The surface this nanobody covered on its target, a DUF3795 domain-containing protein from Candidatus Cloacimonas sp., combined helices and loops, with aromatic and aliphatic side chains lying among polar and charged ones. All structures and outcomes here, whether gains, losses or ties, are computational predictions, not measurements.

Target: MKKLISACGIDCSKCEAYIATINDDNDLRQKVAVEWSKRYQHQMSHAEINCNACQSEGIKFSWCAKCPIRACATAKGYRTCAECSDLPCDTNKFLYEVAPEALANLKELM

Starting nanobody: QVQLVESGGGLVQAGDSLRVSCAGSGFFDDLLYTGWFRQAPGKEREFVASINIFGGTTYADSVRGRFTISRDNAESMMYLQMNSLKPEDTAVYYCAATWYPIYDPSREKYYQYWGQGTQVTVSS

Numbering runs sequentially along each chain, not by an antibody scheme. All mutations were in the nanobody, and each mutant was compared with the parent sequence, meaning the best design up to that point.

Asp30→Gln + Gly56→His + Gln112→Trp was far less likely to bind, by the model. In the parent, CDR1's Asp30 had touched target Lys66, CDR2's Gly56 had grazed target Tyr40 and Gln41, and CDR3's Gln112 had met target Phe94 and hydrogen-bonded to the Thr91 backbone. Added bulk may have interfered, but no reliable pose emerged to show where.

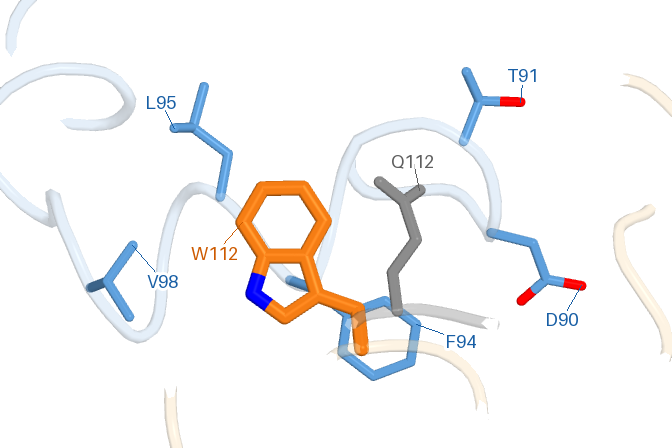
Gln112→Trp near target Thr91 and Phe94, with the old side chain gray, the new one orange and target residues blue. Dashes in these pictures mark polar contacts in a single prediction; the text counts only contacts that most of the models share.

Phe54→Ser + Thr58→Asn, both in CDR2, was computed to be highly unfavorable and gave no convincing complex. Phe54 had nestled among target Tyr40, His42, Met44, Ser62 and Trp63, while Thr58 hydrogen-bonded to target Gln41. Serine could hardly fill that largely hydrophobic site, though the two effects were not separated.

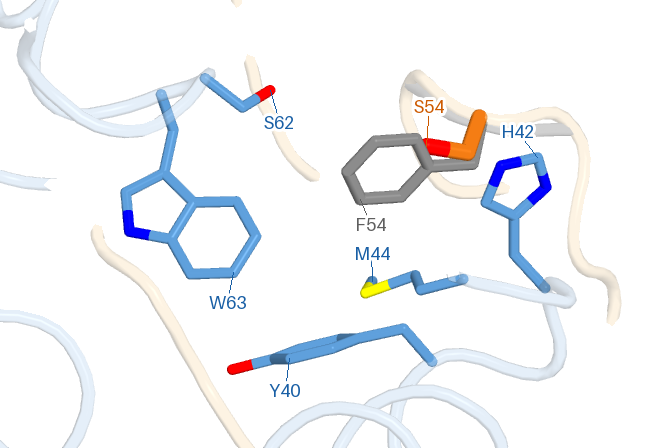
Phe54→Ser laid onto the earlier design's pose, among target Tyr40, His42, Met44, Ser62 and Trp63.

Leu32→Val + Thr57→Ile + Tyr103→Glu outperformed the parent in silico and replaced it. CDR1's Val32 still touched target Trp63, and CDR2's Ile57 kept the backbone hydrogen bond to target Gln41. In CDR3, Glu103 formed a salt bridge with target Arg39, where tyrosine had found no stable partner. No single mutation could be credited.

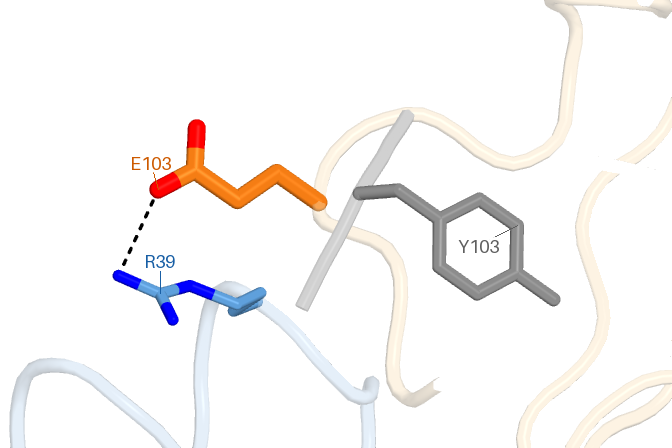
Tyr103→Glu beside target Arg39.

Val32→Ala + Asn52→His + Glu103→Phe was heavily disfavored by the calculation, with no dependable pose. It shrank the side chain facing target Trp63, replaced the CDR2 asparagine bonded to the target's Tyr40 backbone, and removed the charge opposite target Arg39. Any of these might have contributed.

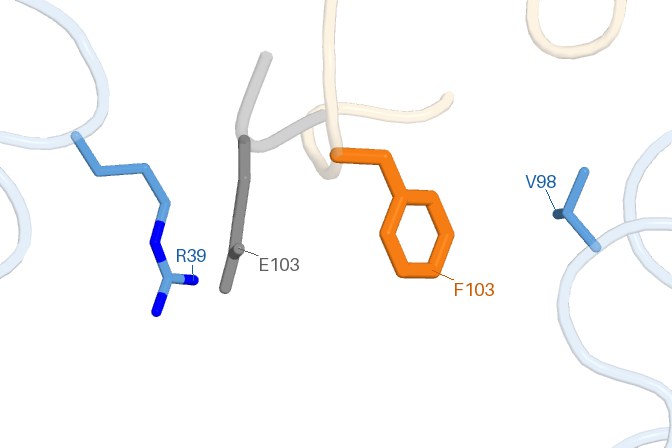
Glu103→Phe with target Arg39 and Val98.

Glu103→Arg alone was computed to be about neutral, and the parent stayed. Arginine still lay against target Arg39, now putting like charges together. Since reversing the charge was tolerated, the salt bridge probably mattered little.

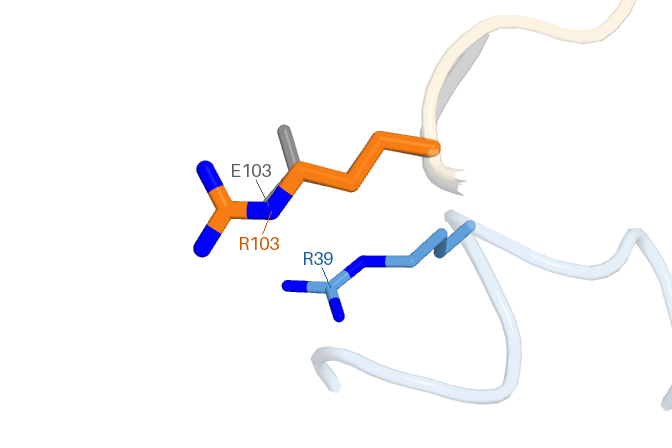
Glu103→Arg beside target Arg39.

Asp30→Ser was expected to give a stronger binder and became the parent sequence. Serine stayed against target Lys66. Elsewhere, CDR3's Trp99 reached target Cys8 and Thr58 lost its hydrogen bond to target Gln41. Removing an acid beside a lysine is not an obvious gain, so a subtle shift in fit may have been responsible.

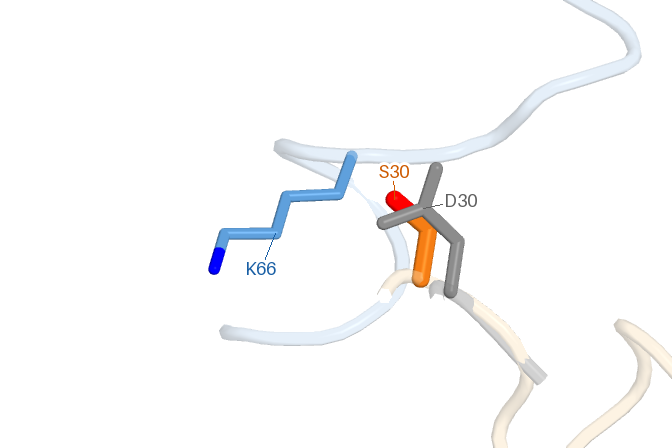
Asp30→Ser next to target Lys66.

Tyr33→Trp + Phe54→Gln + Pro101→Phe badly underperformed in silico and could not be placed reliably. CDR1's Tyr33 had rested on target Tyr40, and CDR3's Pro101 on target Tyr40 and Trp63, with a backbone hydrogen bond to the former. Larger rings may have crowded these aromatics just as glutamine made position 54 polar.

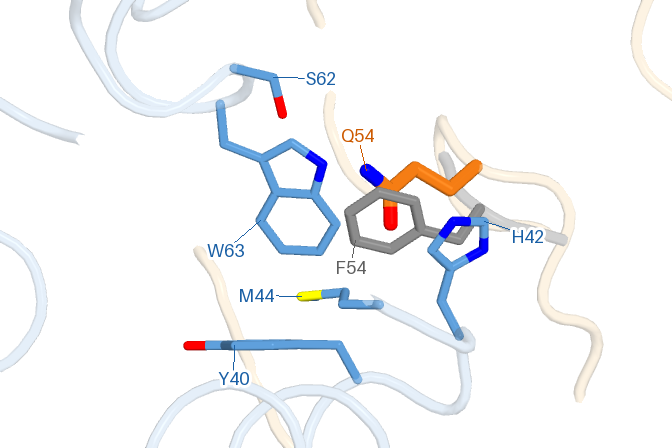
Phe54→Gln among target Tyr40, His42, Met44, Ser62 and Trp63.

Phe54→Asp + Thr58→Ile + Pro101→Leu was much less likely to bind, by the model, and lacked a credible pose. Thr58 had only brushed target Gln41. The likelier causes were a charge in Phe54's hydrophobic site or the loss of proline's rigid ring against target Trp63.

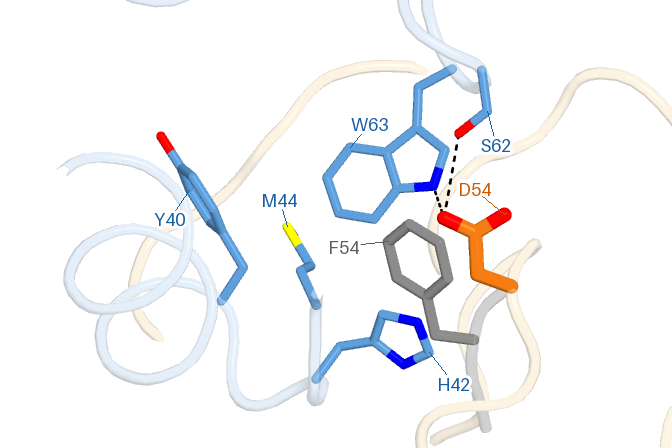
Phe54→Asp with target Tyr40, His42, Met44, Ser62 and Trp63.

Ser30→Tyr + Ile57→Thr + Glu103→Tyr was expected to be a far weaker binder. The new residues still met target Lys66, Gln41 and Arg39, respectively, and Thr58 regained its bond to target Gln41. However, the salt bridge went, and Trp99 lost target Cys8 and its hydrogen bond to the Thr91 backbone. A disturbed CDR3 may explain part of the drop.

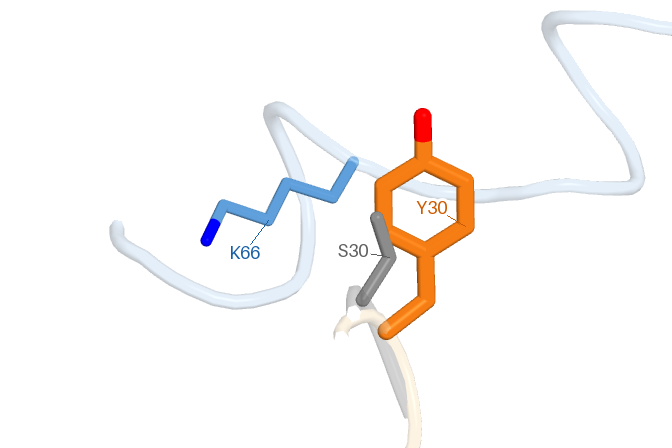
Ser30→Tyr beside target Lys66.

Thr58→Asp + Gln112→Ala was favored by the calculation and carried forward. Asp58 remained marginal to target Gln41, while position 112 moved its contact from target Phe94 to Thr91. CDR1 also engaged target Lys66 more closely, through Phe27 packing, an Asp29 salt bridge and a Ser30 hydrogen bond to the lysine's backbone. The benefit may thus have been indirect, and could have come from either mutation.

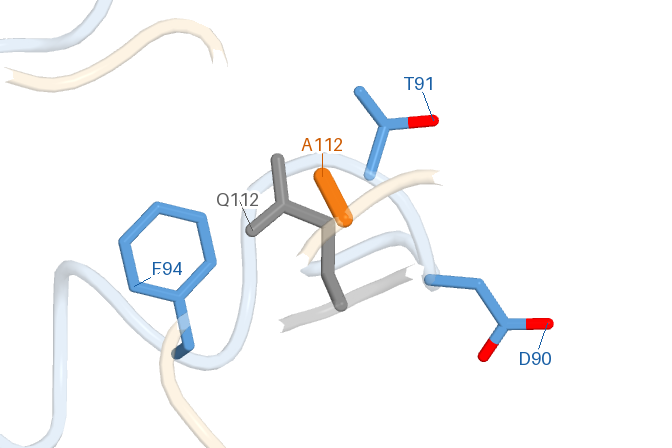
Gln112→Ala near target Asp90, Thr91 and Phe94.

Ile57→Ser + Trp99→Tyr was computed to be very unfavorable. Ser57 preserved the backbone bond to target Gln41. Tyr99 kept target Pro68, Ile69, Thr91, Phe94 and Leu95, even adding a bond to the Leu95 backbone, but no longer reached Cys8 or Asn92. Phe27 and Asp29 also let go of target Lys66. The smaller ring probably filled this hydrophobic site less well, although Ser57 may have shared the blame.

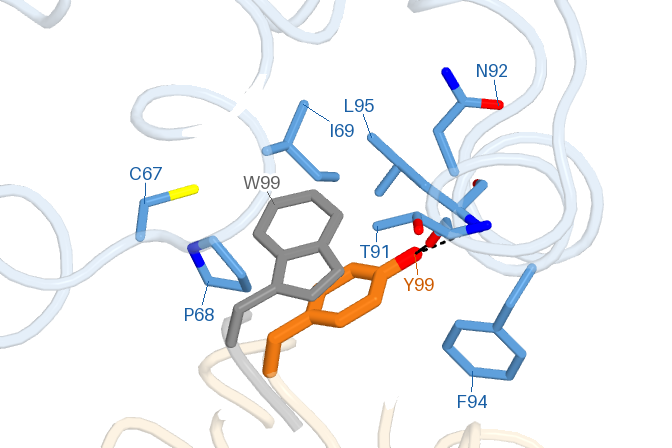
Trp99→Tyr among target Pro68, Ile69, Thr91, Asn92, Phe94 and Leu95.

Val32→Leu performed on a par with the parent in silico and was not kept. Leucine reached target Tyr40 as well as Trp63, but Phe54 lost target Phe61 and Ser62, among other shifts. Either aliphatic residue seemed adequate, so this reversion was unlikely to have undone an important gain.

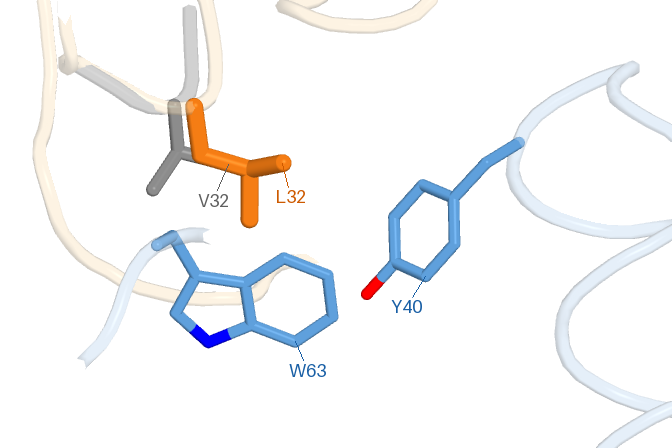
Val32→Leu beside target Tyr40 and Trp63.

Tyr110→Ala, in CDR3, left binding about as likely as before, by the model, so tyrosine stayed. Its ring had covered target Phe94 and Val98, whereas alanine only skimmed Phe94. That packing was apparently dispensable, or was offset by a new hydrogen bond from Asp58 to target Gln41.

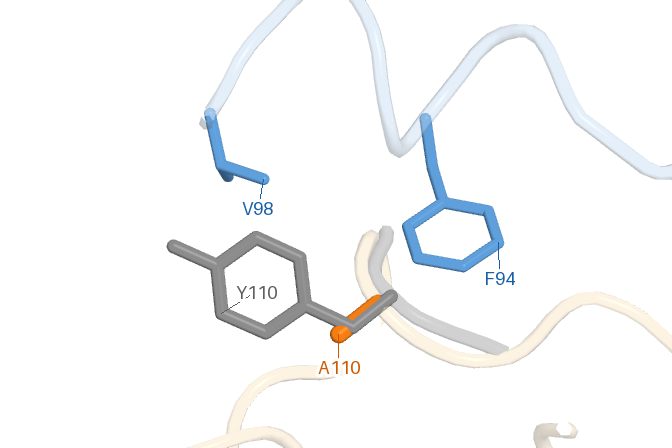
Tyr110→Ala near target Phe94 and Val98.

Asn52→Gly was expected to be a much weaker binder, with no trustworthy pose. Asparagine had both leaned on target Tyr40 and hydrogen-bonded to its backbone. Glycine offers no side chain for either job and may loosen CDR2. As a lone mutation, it gave direct evidence that this position mattered, consistent with the earlier mutant containing His52.

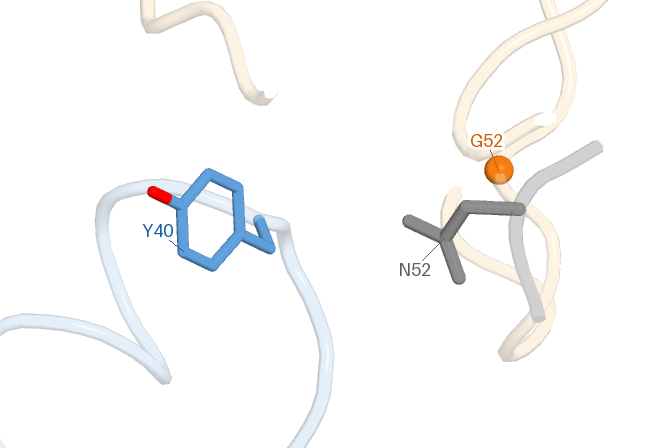
Asn52→Gly beside target Tyr40.

Phe27→Asn was neither favored nor disfavored by the calculation and was set aside. The CDR1 ring had lain across target Lys66, Pro68 and Ala71, while asparagine made no lasting contact. New interactions, including Ser30 against target Pro68 and a Pro101 backbone bond to target Tyr40, may have compensated.

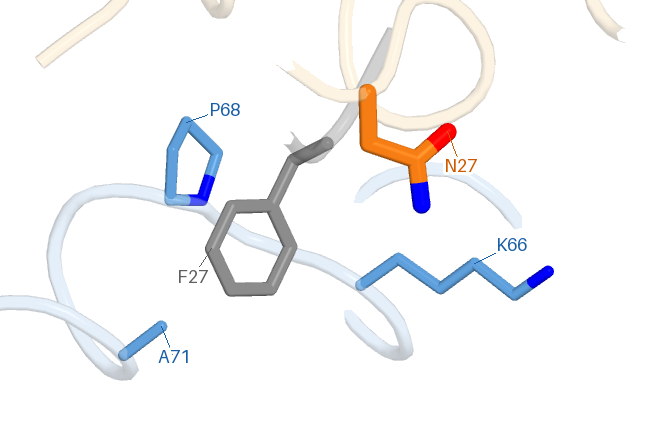
Phe27→Asn near target Lys66, Pro68 and Ala71.

Gly56→Leu + Ile57→Tyr + Pro101→Met fell far below the parent in silico, yielding no reliable complex. It put bulky CDR2 residues near target Tyr40 and Gln41 and a flexible chain in place of the proline on target Trp63. Crowding or altered loop shape was plausible, but neither was isolated.

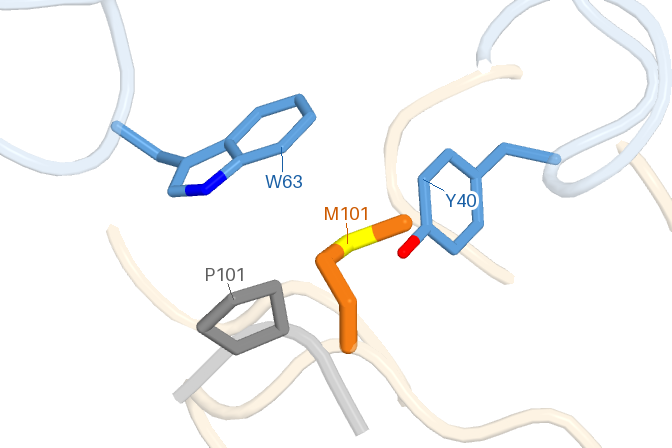
Pro101→Met with target Tyr40 and Trp63.

Ser30→Ala + Val32→Tyr + Gly56→His was strongly disfavored by the calculation, and its placement was uncertain. Alanine removed the hydroxyl of a serine bonded to the target's Lys66 backbone, and tyrosine may have been too large beside target Trp63. As in the other Gly56 mutants, the loop might also have needed glycine's small size or backbone freedom.

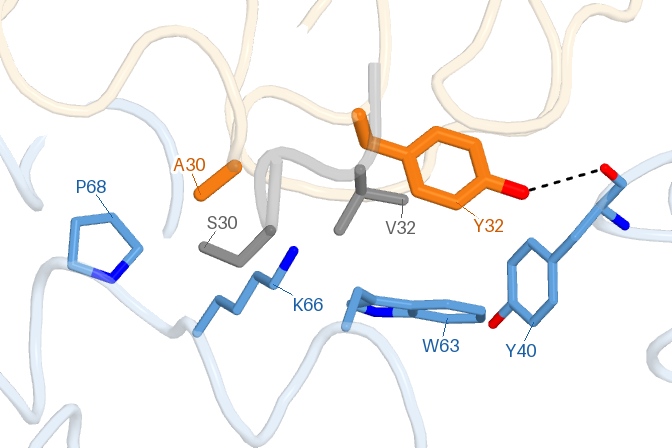
Ser30→Ala + Val32→Tyr with target Tyr40, Trp63, Lys66 and Pro68.

Ile102→Pro, in CDR3, was more likely to bind, by the model, and was adopted. Isoleucine had hardly reached target Tyr40 and Phe94, whereas proline's backbone hydrogen-bonded to target Arg39. Nanobody Leu31, Ile53 and Lys109 gained contacts with target Pro68, Trp63 and Val98, respectively, although Asp29 lost its salt bridge. A second consecutive proline may have stiffened the loop in a suitable shape.

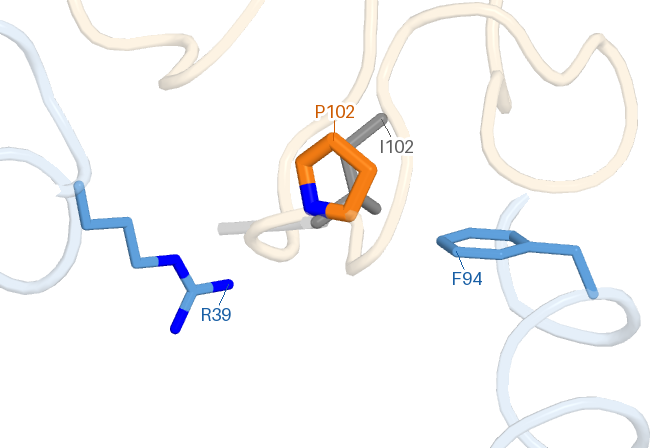
Ile102→Pro with target Arg39 and Phe94.

That mutant was the best overall, with a confidently modelled interface, and was expected to be a far stronger binder than the starting nanobody. It carried Asp30→Ser + Leu32→Val + Thr57→Ile + Thr58→Asp + Ile102→Pro + Tyr103→Glu + Gln112→Ala.

Final nanobody: QVQLVESGGGLVQAGDSLRVSCAGSGFFDSLVYTGWFRQAPGKEREFVASINIFGGIDYADSVRGRFTISRDNAESMMYLQMNSLKPEDTAVYYCAATWYPPEDPSREKYYAYWGQGTQVTVSS

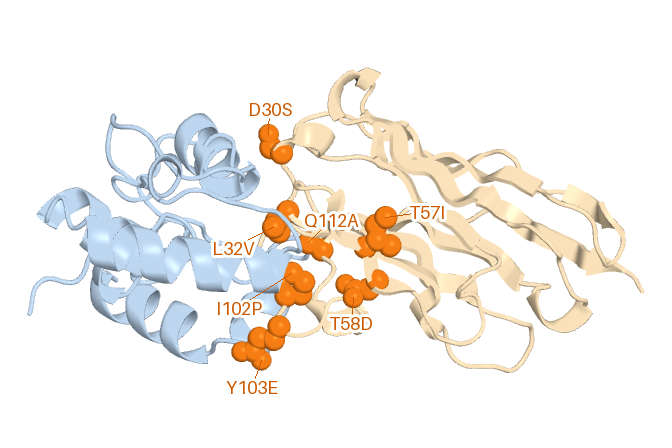
The final complex, with the target pale blue, the nanobody pale orange and side chains that differ from the start as orange spheres.

Overall, the predictions favored aromatic residues on two largely hydrophobic patches: nanobody Phe54 against target Tyr40, His42, Met44 and Trp63, and Trp99, flanked by Tyr100, against the target surface around Pro68, Ile69, Phe94 and Leu95. They also favored Asn52 bonding to the target's Tyr40 backbone, valine or leucine at 32 against target Trp63, a small serine at 30 beside target Lys66, and prolines at 101 and 102. Ile57 held target Gln41 through its backbone, leaving its side chain's role unclear.

The calculations argued against removing the Asn52 side chain. They also disfavored polar residues at 54, a smaller ring at 99 and replacement of Gly56 or Pro101, though these appeared only in combined mutants. The rings at 27 and 110 and the charge at 103 were individually negotiable, so the predictions favored preserving the central packing and loop shape over chasing peripheral contacts or salt bridges.